# An antibody Fv against an actinomycete glutathione S-transferase

The Fv covers a patch of this glutathione S-transferase built around a loop with exposed valine and leucine side chains followed by two glycines. Beside it, a helix presents an arginine and a phenylalanine, and a more polar rim completes the site.

Target: MTLQHIALESDWQAAQATGTYPISTRGRLIAEEGFMHCSGSPEQRGGVVSRFYADVTEPLLVLTLDEQALAAHGLDVRYEPAVLGGDELFPHVYGGDLPVGCVSQVDPLER

Starting Fv: VH: EVQLVESGGGLVQPGRSLRLSCAASGFISPLSSMNWVRQAPGKGLEWVSGINDFDGRISYADSVQGRFTISRDNGKNSLYLQMNSLRAEDTALYFCAKQSLLRRPGKTRDVWGQGTMVTVSS VL: QSELTQPRSVSGSPGQSVTISCTGSSSNIGAGKGVHWYQQHPGKAPKLLISGDDERPSGVPDRFSGSKSGNTASLTISGLQAEDEADYYCQSFDDSLKYWVFGTGTDVTVL

Here is the predicted structure of the unmutated complex.
């Protein structure tokens, strides 16, 4: 499965300057949530866009994560429901803010 | 900021139907549920029905299953409760409420309307 | 229908502390689903006091605190004031039912 995260272009640019990316999902920090919310499939990624970013006109990026790099930085991927009562499992990255070196590919989100 | 306003309550005979509406103003987060909660006079709060805004799942309390139908019109930002086969024990103040679906919502506040009264009396 | 159990009433003098218990099961409180506490004055909508076991929403005084152990949650009101006289309800998501359940309610009297 491909492990991906939807990001604002401005947030990713800021993360390259600091070395870490701190956003879990729109409007919530990894530090607040306790994990970074990710998608394991194009369907899940599309659902994130439609649920959280439908009214956002700013450029969006698809960050592809390298699971070996995550493990090397002590970050752990767990598949869990996104909300109380949810059945669909989403990959969540635990262990702190995301080092930019864990991102293997950055693509513009076409919509 | 989200505001919720209920309407459609009234006095109705047992066995009849009533439709409640809840108008929402403002943005409804996909990390929330929209719920109907009722409170009979002098009694506690009872959760009635809700829609999970993340996945669209609808749930009903056992006491209303098969008689009540929750729905919404996302284009008008409204929540509805169709109440059929009403009974005396359905008499209550009905609240519309938006609640977080997160285990730890943080500083986020719930949003509740002021309620609409339904009286079922023969 | 499942309910969380609370004492029927609790009383205290101004300036004292009172604690309200809320007991559920392994499918709700014991499953770590986050316990919410509501205050309700007569004729008013419930007001959220505590969320996620121990977090205060914006605008709630710090004399209200929450805790949880096992299947039991507690709300503590320290420095009891006259305006704290109200009904209090706990609430938890039930993972088995897939919906919210309320406690039976506690009437707090300020002597």
């Amino acid at each position: 499965m491909t492990l991906q995260h939807i990001a604002l272009e401005s947030d990713w640019q800021a993360a390259q300057a600091t070395g870490t990316y701190p956003i879990s999902t729109r409007g919530r920090l990894i530090a607040e949530e306790g994990f970074m919310h990710c998608s394991g499939s194009p369907e899940q990624r599309g659902g994130v866009v439609s649920r959280f970013y439908a009214d956002v006109t700013e450029p969006l990026l698809v960050l592809t994560l390298d699971e070996q790099a995550l493990a090397a930085h002590g970050l752990d991927v767990r598949y869990e429901p996104a909300v109380l009562g949810g059945d669909e499992l989403f990959p969540h990255v635990y262990g702190g803010d995301l080092p930019v070196g864990c991102v293997s590919q950055v693509d513009p989100l076409e919509r | 900021e989200v505001q919720l306003v209920e309407s459609g309550g009234g006095l109705v005979q047992p066995g009849r139907s009533l439709r409640l509406s809840c108008a929402a103003s403002g943005f409804i987060s996909p990390l929330s549920s929209m719920n109907w909660v009722r409170q009979a006079p002098g009694k506690g709060l009872e959760w009635v029905s809700g829609i999970n805004d993340f996945d669209g799942r609808i749930s009903y309390a056992d006491s209303v299953q098969g008689r009540f139908t929750i729905s919404r019109d996302n284009g008008k930002n409204s929540l509805y409760l169709q109440m059929n086969s009403l009974r005396a024990e359905d008499t209550a103040l009905y609240f519309c409420a938006k609640q977080s679906l997160l285990r730890r919502p943080g500083k986020t506040r719930d949003v509740w309307g002021q309620g609409t009264m339904v009286t079922v009396s023969s | 229908q499942s309910e969380l159990t609370q004492p029927r009433s609790v009383s205290g003098s101004p300036g004292q502390s009172v604690t309200i218990s809320c007991t559920g099961s392994s499918s709700n409180i014991g499953a770590g689903k986050g316990v919410h506490w509501y205050q309700q004055h007569p004729g008013k909508a419930p007001k959220l006091l505590i969320s996620g076991d121990d977090e205060r929403p914006s605008g709630v005084p710090d004399r209200f605190s929450g805790s949880k152990s096992g299947n039991t949650a507690s709300l503590t009101i320290s420095g009891l004031q006259a305006e704290d006289e109200a009904d209090y309800y706990c609430q938890s998501f039930d993972d088995s039912l897939k919906y919210w359940v309320f406690g039976t309610g506690t009437d707090v009297t300020v002597l």

The structures and outcomes here all come from computation, with no assay behind them. Numbering runs sequentially along each chain rather than by an antibody scheme. Fv residues are marked heavy-chain or light-chain, and unmarked residues are the target's. Each variant is built on and compared with the parent, the best design so far.

## CDR-H2 and the light-chain loops

The first variant combines heavy-chain N52E/F54E with light-chain K98S. Heavy-chain F54 lies against target R51, F52, A82, V83 and F90, with a backbone hydrogen bond to R51. Heavy-chain N52 grazes V83 and L84, and light-chain K98 grazes G85 and D87. The variant ranks far lower and is dropped. No reliable pose emerges, though placing carboxylates against a largely nonpolar surface is plausibly costly.

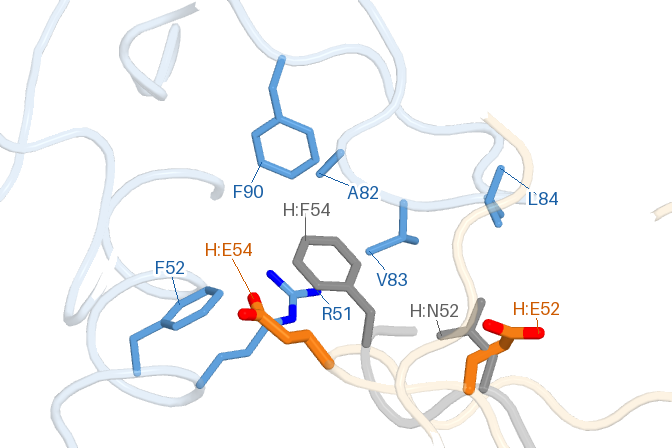
Heavy-chain N52E/F54E laid onto the parent's pose, with old side chains gray, new ones orange, and target residues including R51, F52, V83 and F90 blue. These views use one predicted model apiece and draw its polar contacts as dashes; only those that persist from model to model count as bonds in the text.

Light-chain K33M/G34P/F93Y replaces a lysine resting on target L84, a glycine with no lasting contact, and a phenylalanine against L84 and G85. This scores above the parent and takes its place. The proline now meets L84, the tyrosine keeps the old ring's contacts, and the methionine only brushes L84. A less polar surround may suit that leucine, but the credit cannot be divided.

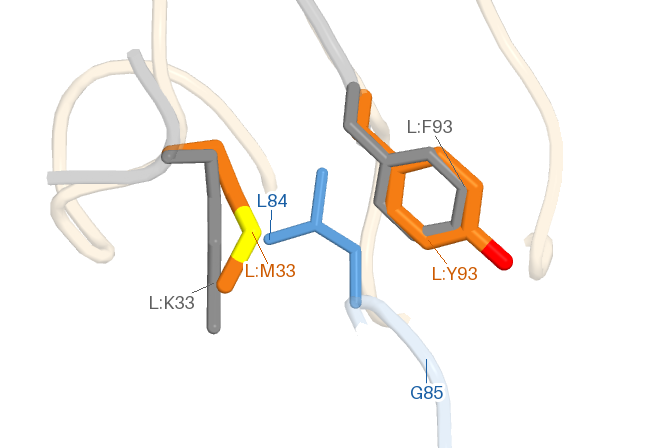
Light-chain K33M/F93Y beside target L84 and G85.

## CDR-H1 and CDR-H2 around target V83

Next, heavy-chain L31F/D53M joins light-chain M33L. The old leucine touches target F52, the aspartate has no stable partner, and the methionine skims L84. Together the changes are predicted to boost binding, and all are carried forward. The phenylalanine spreads over T25, R28, H37, F52 and V83, while the other two positions gain no contacts. It is tempting to credit the ring, but it is not tested alone.

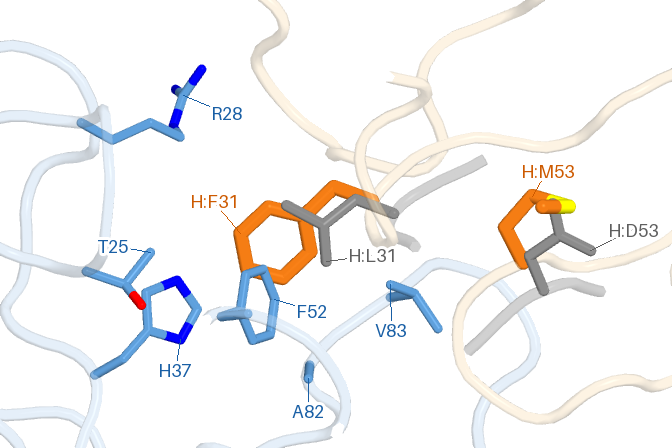
Heavy-chain L31F/D53M with target T25, R28, H37, F52 and V83.

Heavy-chain D55Y is a single change, at an aspartate that makes no persistent contact. It ranks higher and becomes the parent. The tyrosine leans on target V83 and hydrogen-bonds to E88, while heavy-chain R57 loses its salt bridge to D87 and light-chain K98 eases off G85. The added packing probably outweighs those losses, and removing a negative charge near an acidic stretch may also help.

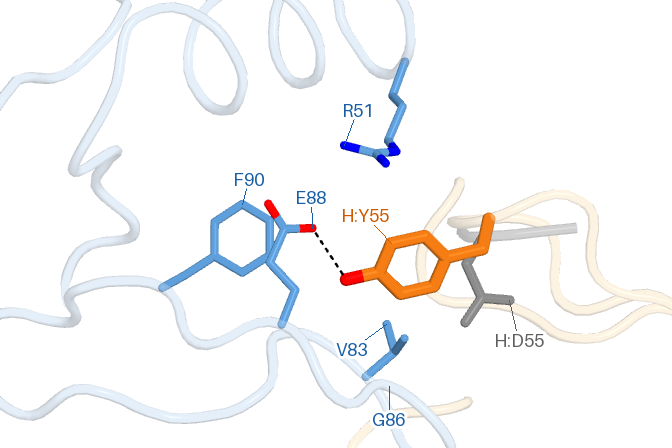
Heavy-chain D55Y among target R51, V83, G86, E88 and F90.

Heavy-chain F31L with light-chain L33M restores two earlier residues, replacing the broadly contacting ring and a leucine at the edge of target L84. The result scores above the parent and is kept. Heavy-chain L31 touches H37, F52 and V83, the methionine remains marginal, and heavy-chain Y55 trades its E88 hydrogen bond for contact with G86. So the ring's wider reach is dispensable here. The earlier gain may have owed something to heavy-chain D53M, although no contact explains how.

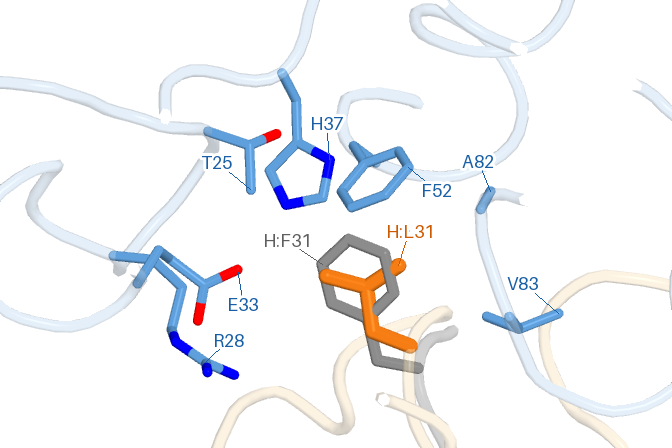
Heavy-chain F31L with target T25, R28, H37, F52 and V83.

## CDR-H3 between the loop and the rim

Heavy-chain L101I/R103I comes with light-chain D95N. The leucine sits on target V83 and shares a backbone-to-backbone hydrogen bond with L84, the arginine lies along L84, and the aspartate just reaches G85. The variant ranks lower, so the parent stands. Both isoleucines touch V83 and L84, heavy-chain I103 adds P81, and the backbone bond survives. However, heavy-chain L31 leaves V83 and heavy-chain N52 loses a hydrogen bond to the L84 backbone. The beta-branched side chains may disturb how the target loop seats.

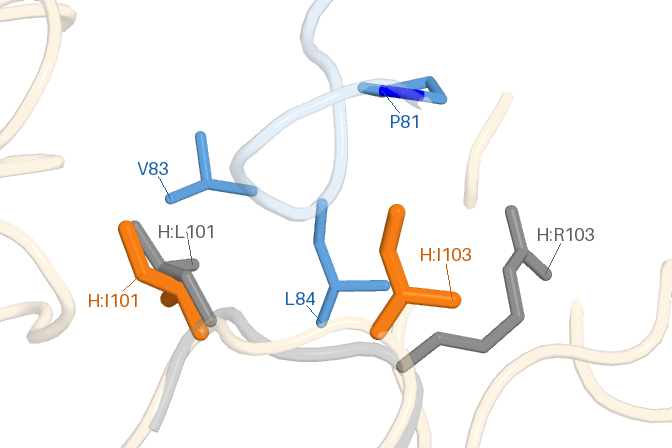
Heavy-chain L101I/R103I beside target P81, V83 and L84.

Another variant pairs heavy-chain F27D/L102Y with light-chain K98Q. The phenylalanine rests on target R26, the leucine lightly contacts R28, E33, A82 and L84, and the lysine grazes G85. The set is predicted to diminish binding sharply and is discarded. The tyrosine hydrogen-bonds to E33 and touches F35, and the glutamine bonds to the G85 backbone, but the aspartate finds no partner. Heavy-chain L31 also loses H37 and V83, and light-chain W100 loses L84. New polar bonds seem poor compensation for that packing.

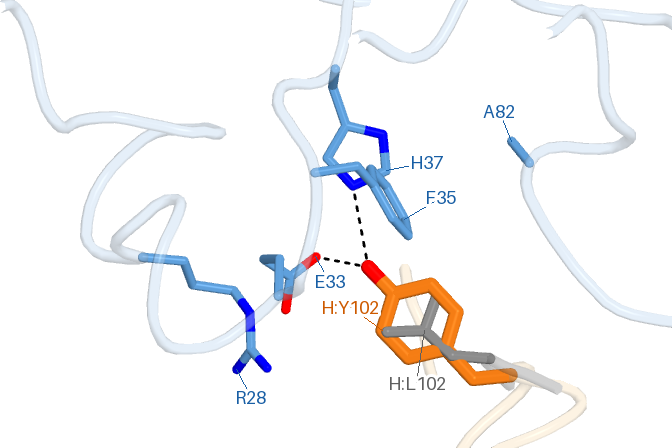
Heavy-chain L102Y with target R28, E33, F35, H37 and A82.

## Facing the target's arginines

Heavy-chain F54K/T108D alters the ring lodged between target R51, F52 and the V83 loop, along with a threonine that hydrogen-bonds to R28. It scores far below the parent and is set aside. The pose is too uncertain to read contacts from. A flexible, charged lysine is probably a poor substitute for the ring, though the aspartate may contribute.

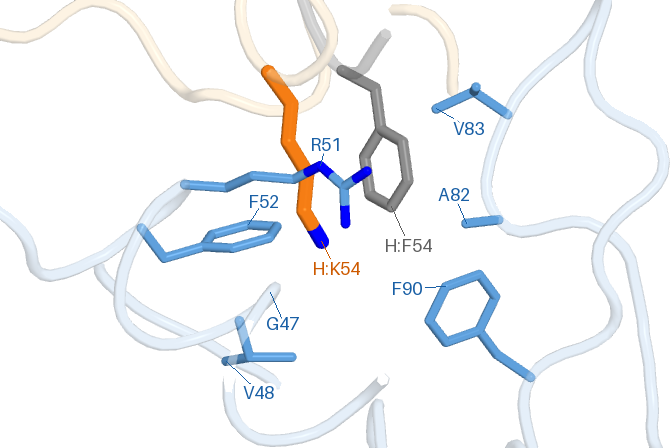
Heavy-chain F54K laid onto the parent's pose, near target R51, F52, A82, V83 and F90.

Heavy-chain F27Q with light-chain M33W/K98Y replaces the ring on target R26 and two residues in glancing contact with L84 and G85, respectively. This ranks far lower and is not kept. The tryptophan settles on L84, the glutamine only brushes target D55, and the tyrosine holds no contact. Heavy-chain Y55 regains its bond to E88, and heavy-chain K107 forms a salt bridge with E32. Yet heavy-chain L31 slips off H37 and V83, and heavy-chain N52 loses its L84 bond, which may matter more.

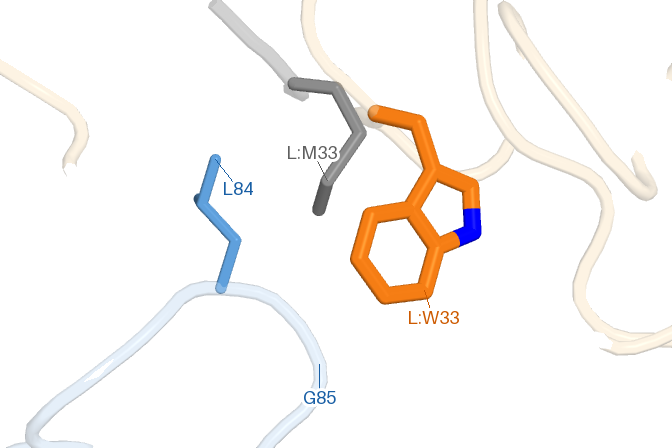
Light-chain M33W next to target L84 and G85.

## CDR-H1 over target F52

Heavy-chain F27Q/L31M/Y55R changes three packing residues: the phenylalanine on target R26, the leucine on H37, F52 and V83, and the tyrosine on V83 and G86. Predicted binding is greatly diminished, and the parent stays. With no dependable pose, we can only suppose that swapping two rings and a leucine for more flexible side chains gives up too much fit.

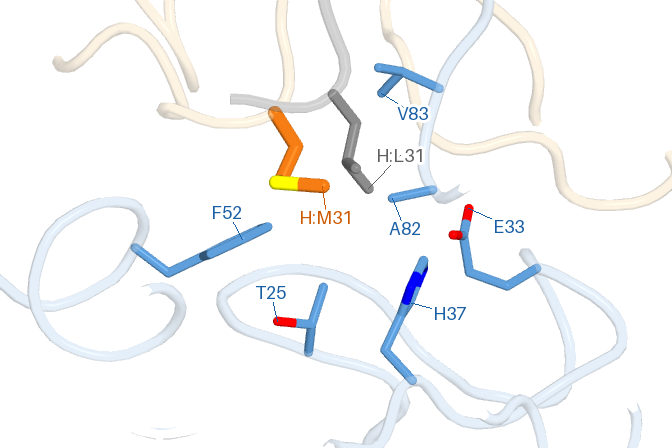
Heavy-chain L31M laid onto the parent's pose, with target H37, F52 and V83.

In heavy-chain P30L/L101Y, the outgoing proline touches target R51 and F52, while the leucine holds V83 and the L84 backbone. The pair scores far below the parent and is dropped. The Fv shifts: the new leucine meets T25, R28 and F52 and makes a backbone hydrogen bond to E33, while the tyrosine touches V83 and L84 without the backbone bond. Heavy-chain F27 moves from R26 to R28, and heavy-chain L31 leaves F52 and V83 for F35. The extra bulk may push the Fv out of register.

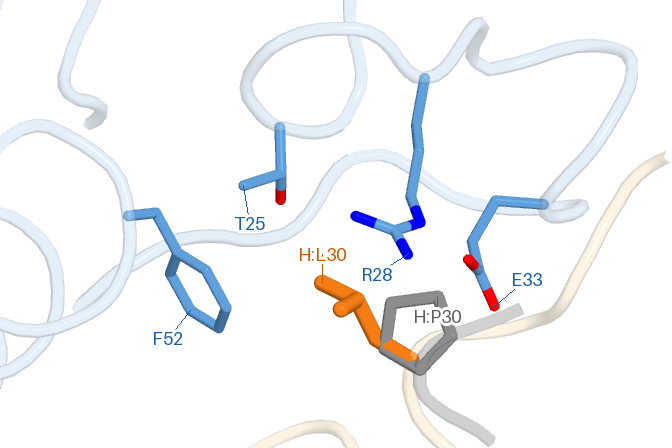
Heavy-chain P30L with target T25, R28, E33 and F52, the parent laid onto the variant's pose.

## The heavy-chain loops and target R28

Heavy-chain L101I/R103I/T108Y revisits the leucine and arginine on target V83 and L84, and also replaces the threonine bonded to R28. It ranks lower, leaving the parent in place. Heavy-chain I101 keeps the leucine's contacts and heavy-chain I103 reaches P81, V83 and L84, but the new tyrosine engages nothing. Heavy-chain Y55 regains E88 while heavy-chain L31 loses V83. Both variants with this isoleucine pair lose that contact, which casts suspicion on the pair without isolating it.

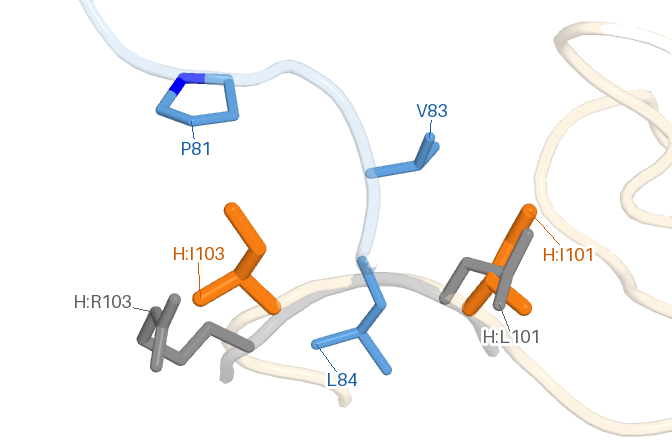
Heavy-chain L101I/R103I against target P81, V83 and L84.

Heavy-chain F27T/F54D/T108Y exchanges the ring on target R26, the ring between F52 and V83, and the hydrogen-bond partner of R28. The variant scores far below the parent and is discarded. In a shifted pose, the aspartate forms a salt bridge with R51 and touches V83, while the other two new residues make no stable contact. Heavy-chain R57 recovers D87, but heavy-chain L31 loses H37 and V83, and heavy-chain R103 loses L84. Charge pairing apparently cannot replace the nonpolar fit.

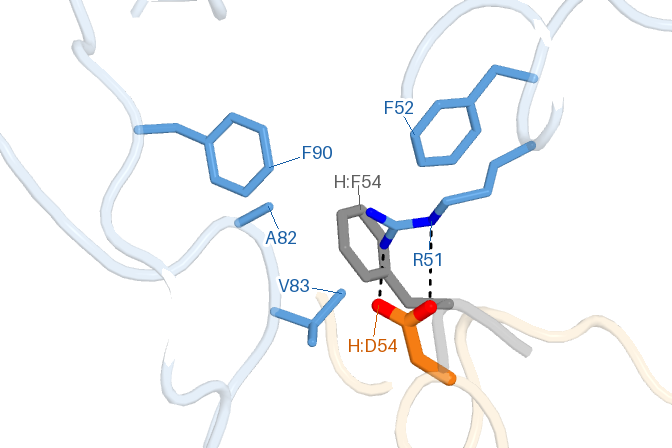
Heavy-chain F54D with target R51, F52, A82, V83 and F90.

Heavy-chain G106A adds a methyl group to a glycine that skims target E32. The ranking is essentially unchanged, and the glycine is retained. The alanine makes no lasting contact, suggesting that this peripheral touch counts for little.

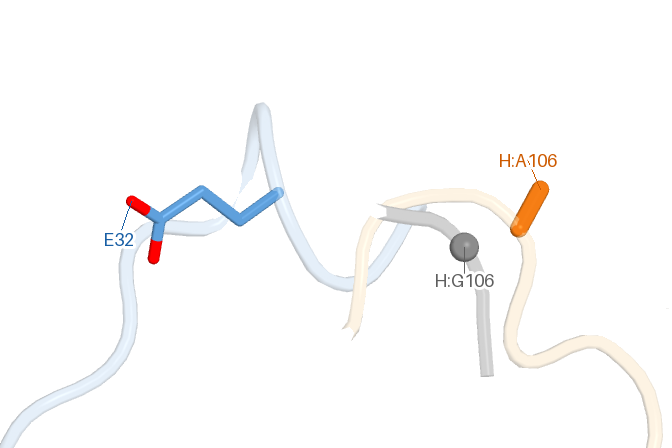
Heavy-chain G106A and target E32.

Heavy-chain P30G/L31F/L102G replaces the proline on target R51 and F52, its neighbour on H37, F52 and V83, and the leucine loosely spanning R28, E33, A82 and L84. This is predicted to diminish binding greatly and is not adopted. The pose moves, neither glycine holds a contact, and the phenylalanine sits on T25 and R28. Heavy-chain N52 and heavy-chain R103 lose their hold on L84, and heavy-chain Y55 leaves G86. Since the same phenylalanine was tolerated earlier, loops loosened by the glycines are the likelier cause.

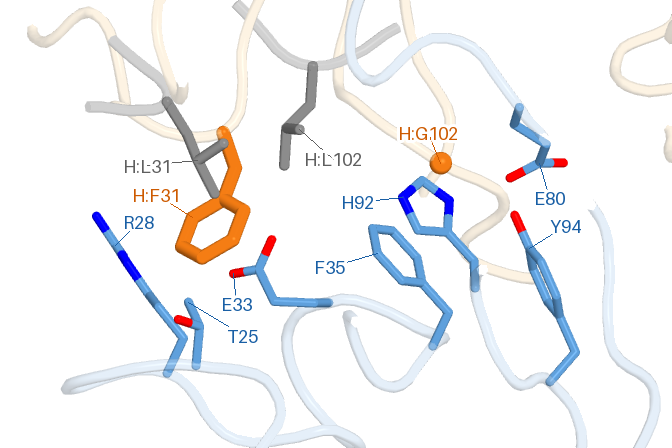
Heavy-chain L31F/L102G with target residues including T25, R28, E33 and F35.

## The whole interface

The best design carries heavy-chain D53M/D55Y and light-chain K33M/G34P/F93Y. It ranks far higher than the start, and its interface is predicted with confidence.

Final Fv: VH: EVQLVESGGGLVQPGRSLRLSCAASGFISPLSSMNWVRQAPGKGLEWVSGINMFYGRISYADSVQGRFTISRDNGKNSLYLQMNSLRAEDTALYFCAKQSLLRRPGKTRDVWGQGTMVTVSS VL: QSELTQPRSVSGSPGQSVTISCTGSSSNIGAGMPVHWYQQHPGKAPKLLISGDDERPSGVPDRFSGSKSGNTASLTISGLQAEDEADYYCQSYDDSLKYWVFGTGTDVTVL

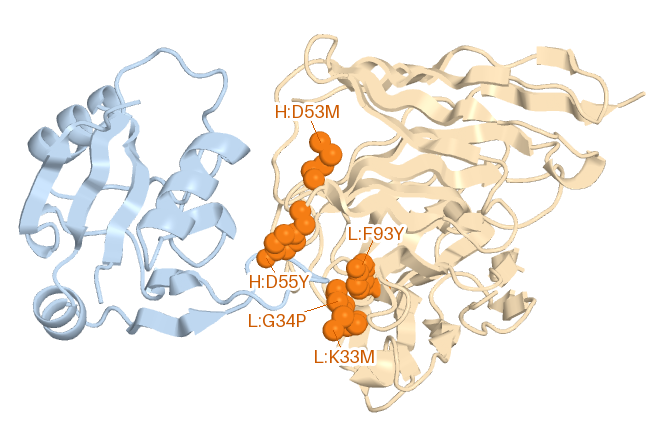
The final complex, with the target pale blue, the Fv pale orange, and side chains that differ from the start as orange spheres.

The predictions favor a close, largely nonpolar grip on target F52, V83 and L84. That means an aromatic ring at heavy-chain 54, with heavy-chain P30 and heavy-chain L31 alongside on F52, and tyrosine at heavy-chain 55, the only gain traced to a single change. Around L84, they favor light-chain P34 and aromatic residues at light-chain 93 and 100, with heavy-chain N52 and heavy-chain L101 bonding to its backbone and heavy-chain R103 lying against it. At the rim, the best design keeps heavy-chain F27 on R26 and heavy-chain T108 on R28.

Combinations that put a charge at heavy-chain 54, a polar residue at heavy-chain 27 or isoleucines at heavy-chain 101 and 103 all rank lower, as do those removing heavy-chain P30, though none of these changes is tested alone. Extra hydrogen bonds or salt bridges at the edge are not predicted to pay when the central packing is lost.